Student: The target is a DUF302 domain-containing protein from Caldilineaceae, possibly just one domain of it: MDVASFIEETLLGLAGIPQIVDSMVNVEGPVADGFGFVDDALYLRFYFNERTGTTAFALIQSDERVWGIDCDNRRGWHLHPVDAAQRHEPSDPKTIGEIMGLIAAALEAIVSSAS

The starting binder is this nanobody: QVQLVESGGGSVQAGGSLRLSCAASGNTLRNYIMGWFRQAPGKEREGVAALIPKFGRAYYADSVKGRFTVSLDNAKNTVYLQMNSLKPEDTALYYCAAKRLNDPGGDSLLSGYDYWGQGTQVTVSA

How does it sit?

Tutor: Every structure and outcome we discuss is a computational prediction, not a measurement. Numbering runs sequentially along each chain, without an antibody scheme.

The binder lies mostly against target strands. In CDR2, Ile52 and Phe55 rest on target Phe35, Lys54 hydrogen bonds to target Asn26, and Arg57 forms a salt bridge with target Asp22. In CDR3, Arg100 and Asn102 engage target Glu28, Leu109 lies against target Phe35 and Tyr43, and Ser108 and Leu110 hydrogen bond to target Asp63.

Student: What does the binder mutation D103S do?

Tutor: It is expected to help, and this candidate becomes the running best. In CDR3, Asp103 grazes target Arg45 and Tyr47, while serine grazes only Tyr47. Such faint contacts explain little, though shedding negative charge may suit this acid-rich site.

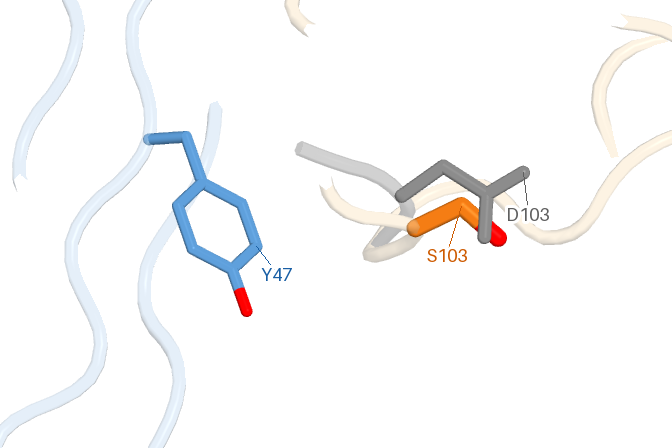
D103S beside target Tyr47, with the old side chain gray, the new one orange and target residues blue. Dashes in these pictures mark polar contacts in a single prediction; the text goes by what most predictions agree on, which may be fewer bonds.

Student: And adding Y32M+D107P?

Tutor: Predicted binding is greatly reduced, so the pair is dropped. Beforehand, Tyr32 in CDR1 has no lasting target contact, and Asp107 in CDR3 brushes target Arg45 and Ile60. The candidate cannot be placed reliably, and neither mutation can be blamed alone.

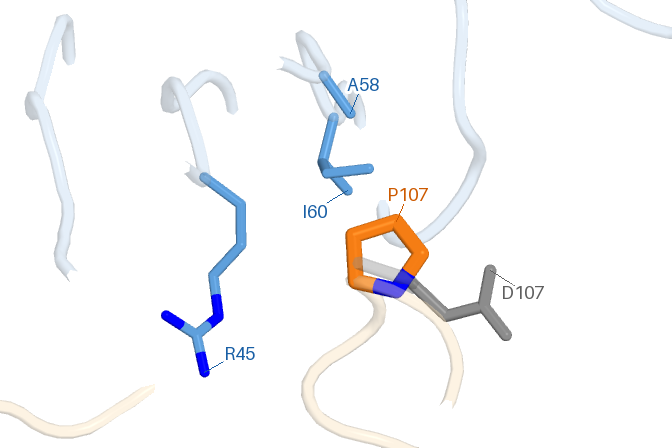
D107P with target Arg45, Ala58 and Ile60.

Student: What about S103N+G106S+S108T in CDR3?

Tutor: Predicted binding is essentially unchanged, and the running best stands. Binder positions 103 and 106 touch the target only lightly either way. Thr108 keeps serine's hydrogen bond to target Asp63 and adds packing against target Ile60, while binder Asn102 gains a bond to target Asn26, with no evident net benefit.

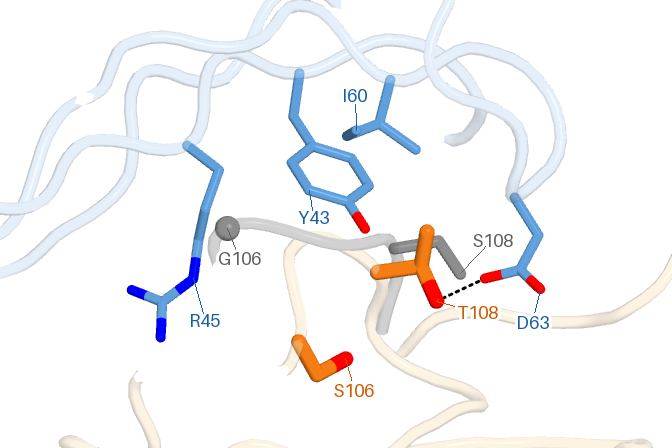
S108T and G106S with target Tyr43, Arg45, Ile60 and Asp63.

Student: How does G106S+D107P+S108T fare?

Tutor: It is predicted to stabilize the complex, and all three carry forward. Ser106 makes no lasting contact, but Pro107 settles against target Arg45, Ala58 and Ile60, where aspartate hardly engaged. Thr108 rests on target Ile60 and Asp63, without serine's hydrogen bond, and the binder's Leu109 backbone gains a bond to that aspartate.

Proline's rigid, nonpolar ring plausibly suits this patch, though this candidate does not isolate it. Evidently proline is tolerated here, at least alongside these neighbours and without Y32M.

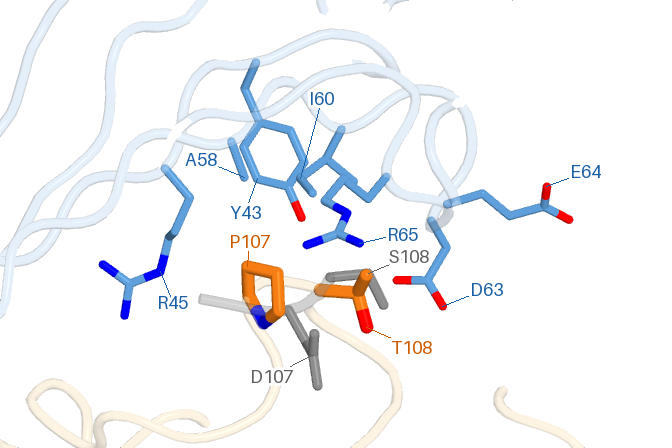
S108T and D107P with target Arg45, Ala58, Ile60, Asp63 and their neighbours.

Student: What happens with I52T+R100L+L109N?

Tutor: A large predicted loss, with no dependable placement, so none is kept. In the running best, Ile52 and Leu109 both lie on target Phe35, and Arg100 pairs with target Glu28. The mutations make two hydrophobic contacts polar and remove a complementary charge. Any of these could be responsible.

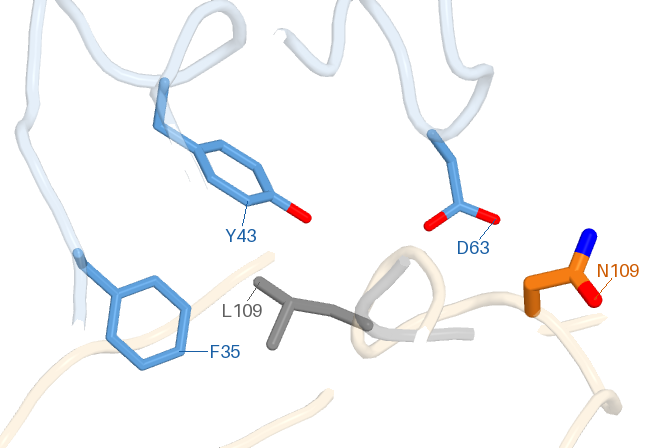
L109N laid onto the earlier design's pose, with target Phe35, Tyr43 and Asp63.

Student: And T108D alone?

Tutor: It is expected to hurt badly, so threonine stays. Thr108 sits against target Ile60 and Asp63, whereas the aspartate candidate has no trustworthy docked structure. A carboxylate is probably unwelcome between a hydrophobic side chain and another negative charge.

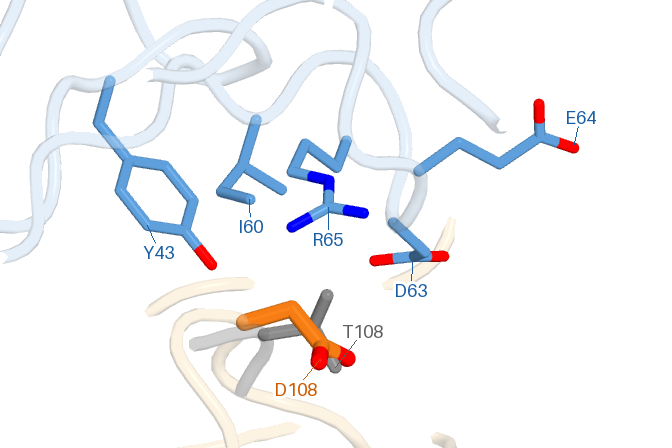
T108D with target Tyr43, Ile60, Asp63, Glu64 and Arg65.

Student: What comes of I33F+Y59F+N102L?

Tutor: The set is predicted to destabilize the complex severely and is discarded. Before mutation, Ile33 in CDR1 skims target Phe35 and Arg45, Tyr59 in CDR2 rests on target Asp63, and Asn102 hydrogen bonds to target Glu28. Afterward, the binder's placement is uncertain. Added bulk at 33 or lost polar groups at 59 and 102 could each contribute.

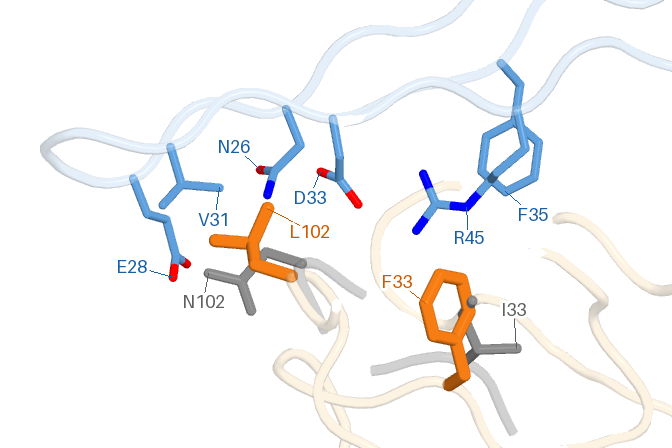
N102L and I33F with target Asn26, Glu28, Val31, Asp33, Phe35 and Arg45.

Student: What does Y113M do in CDR3?

Tutor: Predicted binding is improved, making this the running best. Neither side chain holds a target contact, so the effect is presumably indirect. Binder Asn102 trades its bond to target Glu28 for bonds to the side chain and backbone of target Asn26, and binder Tyr59 gains packing with target Ser62. Meanwhile, binder Leu101 loses contacts with target Phe35 and Arg45. The contacts don't show why methionine brings this shift.

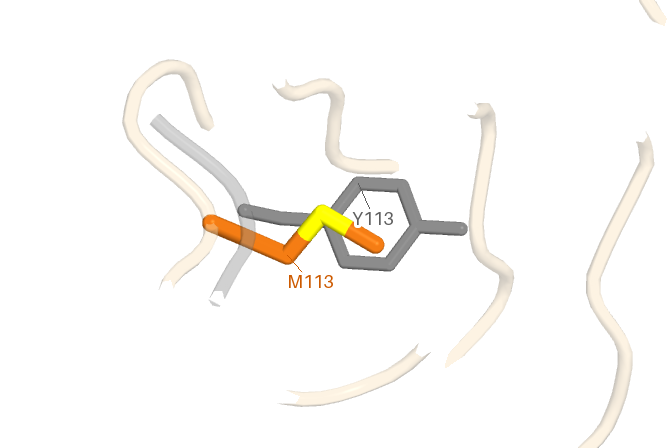
Y113M, with no target residue near enough to draw.

Student: How about N102H?

Tutor: That gives a steep predicted loss, and asparagine is retained. By now Asn102 nestles among target Asn26, Glu28, Val31 and Asp33, hydrogen bonding to all but the glutamate. Histidine engages only that glutamate. Its larger ring probably cannot reproduce the fit of the compact amide, which both donates and accepts hydrogen bonds.

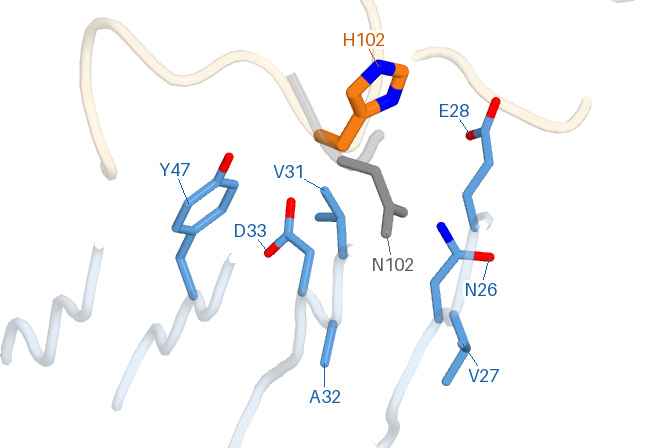
N102H with target residues including Asn26, Glu28, Val31 and Asp33.

Student: And next door, S103M?

Tutor: Predicted binding is sharply reduced, so serine remains. Ser103 merely brushes target Tyr47, while Met103 lies against target Arg45 and Tyr47 and bonds through its backbone to target Asp33. However, binder Asn102 loses its packing and hydrogen bonds with target Asn26. The long side chain seems to win contacts at its neighbour's expense.

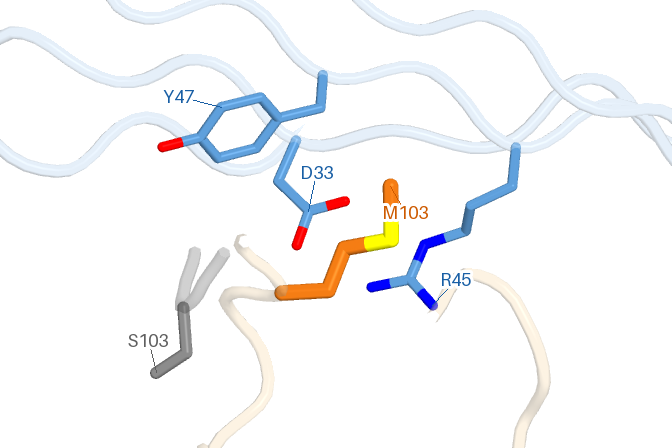
S103M with target Asp33, Arg45 and Tyr47.

Student: What about R100V+N102A?

Tutor: Together they are expected to hurt greatly, and neither is kept. Val100 loses arginine's salt bridge to target Glu28, and Ala102 only grazes the residues that asparagine holds. Both losses plausibly matter, but this candidate cannot apportion them.

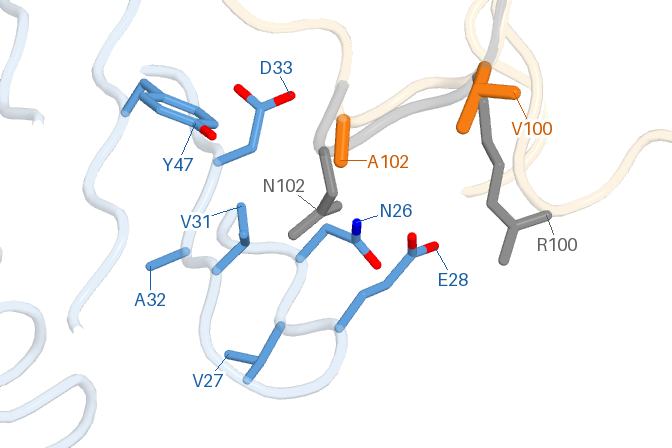
N102A and R100V with target residues including Asn26, Glu28, Val31 and Asp33.

Student: What does R100D do by itself?

Tutor: It is predicted to destabilize the complex, so arginine stays. The salt bridge to target Glu28 disappears, and Asp100 finds no stable partner. Binder Asn102 also shifts, losing bonds to the backbones of target Asn26 and Val31 while gaining one to target Glu28. Arginine may therefore both match the charge and help position the loop.

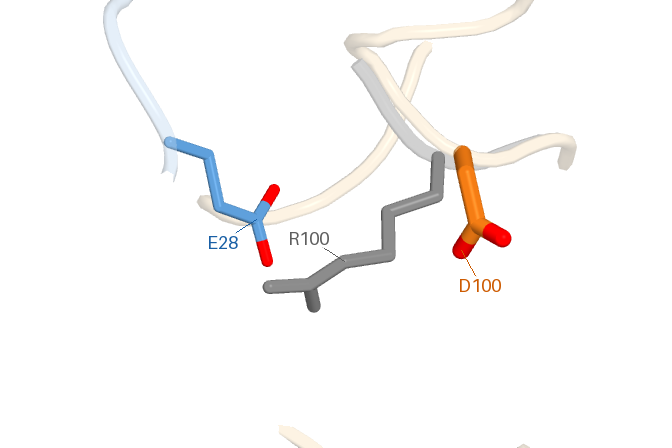
R100D with target Glu28.

Student: And P104G?

Tutor: Predicted binding is about the same, and the running best keeps proline. Either residue at this CDR3 position just skims target Tyr47, suggesting that the ring contributes little here.

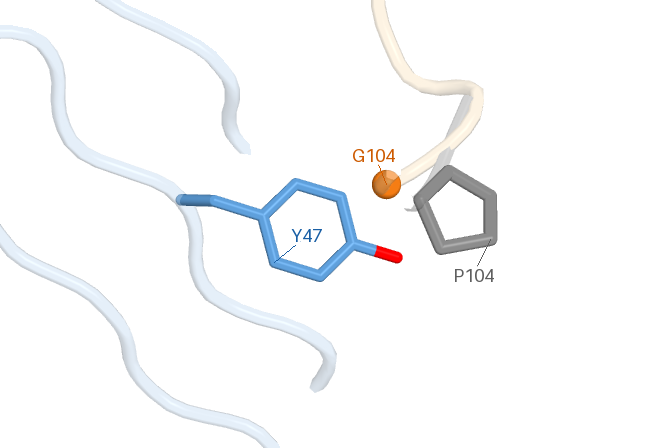
P104G with target Tyr47.

Student: How does T108H fare?

Tutor: It brings a large predicted loss and is set aside. Thr108 now fits against target Ile60, Asp63 and Glu64. Histidine keeps the acidic neighbours and bonds to the backbone of target Arg65, but gives up the isoleucine contact. Binder Leu110 also loses its backbone bond to target Asp63. Taken with serine, threonine and aspartate, this suggests the position favors small, uncharged residues.

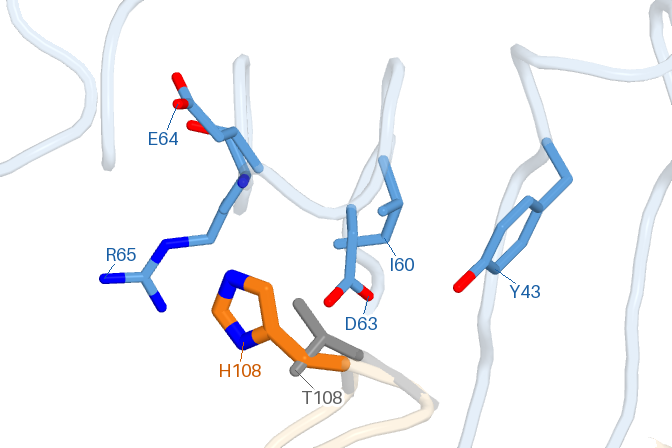
T108H with target Tyr43, Ile60, Asp63, Glu64 and Arg65.

Student: What happens with R30S+P53V?

Tutor: There is a predicted gain, and both join the running best. Neither position 30 in CDR1 nor 53 in CDR2 has a persistent target contact, before or after. Binder Leu101 regains its packing with target Phe35, perhaps through a loop adjustment, but the cause is unclear and neither mutation can take sole credit.

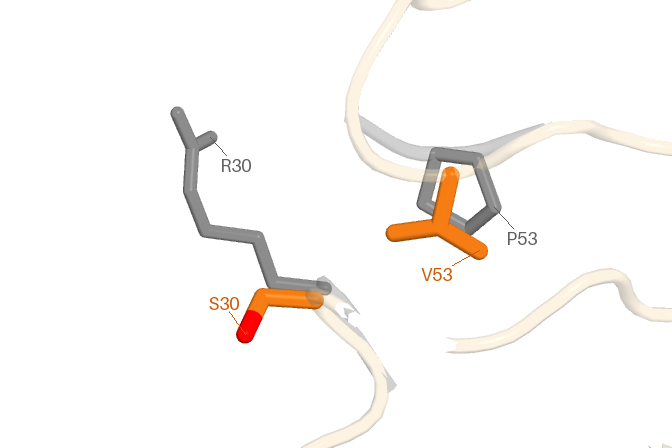
R30S and P53V, with no target residue near enough to draw.

Student: And P107D, restoring the starting residue?

Tutor: Predicted binding is much reduced, so proline stays. Pro107 lies against target Arg45, Ala58 and Ile60, with a backbone bond to that arginine. Aspartate keeps only the alanine contact and adds a salt bridge to target Arg65. Among other shifts, binder Lys54 and Arg57 lose packing with target Asn26 and Met24, respectively. This reversal isolates proline's value, suggesting that its fit and rigidity outweigh a new charge pair.

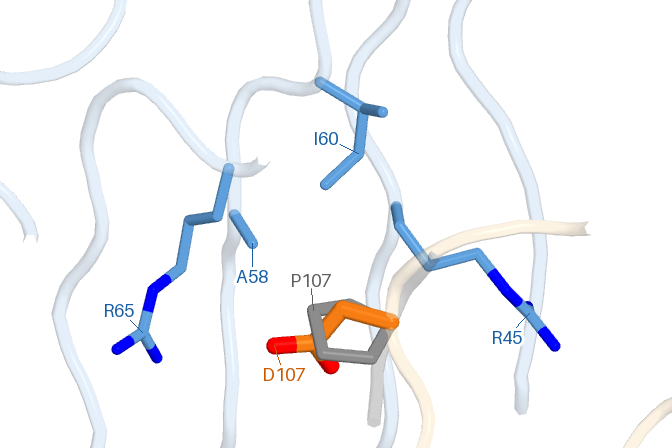
P107D with target Arg45, Ala58, Ile60 and Arg65.

Student: Which design is best overall?

Tutor: The one carrying R30S+P53V+D103S+G106S+D107P+S108T+Y113M. Its predicted binding is far better than the start's, and its interface is modelled with confidence.

Its sequence is: QVQLVESGGGSVQAGGSLRLSCAASGNTLSNYIMGWFRQAPGKEREGVAALIVKFGRAYYADSVKGRFTVSLDNAKNTVYLQMNSLKPEDTALYYCAAKRLNSPGSPTLLSGMDYWGQGTQVTVSA

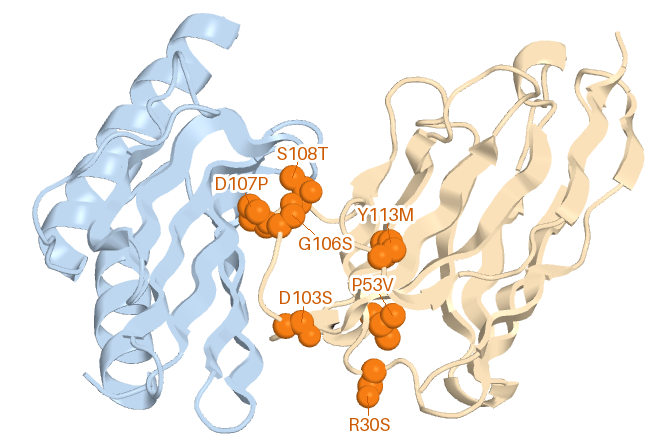
The whole final complex, with the target pale blue, the binder pale orange and side chains that differ from the start as orange spheres.

Student: So what does this target want from a binder?

Tutor: The predictions favor hydrophobic cover for target Phe35, supplied by binder Ile52, Phe55, Leu101 and Leu109, with binder Arg57 and Arg100 pairing with target Asp22 and Glu28. Of those binder positions, only 100 is tested alone.

In CDR3, they favor asparagine at 102 for hydrogen bonds to target Asn26, Val31 and Asp33, and a small neutral residue at 103. Proline at 107 and threonine at 108 suit the patch around target Ile60, while the binder backbone at 109 and 110 holds target Asp63.

They disfavor negative charge at binder positions 100, 103, 107 and 108, and bulky replacements at 102, 103 and 108. New contacts are not expected to help when they come at the cost of the Asn102 network or the packing against target Ile60.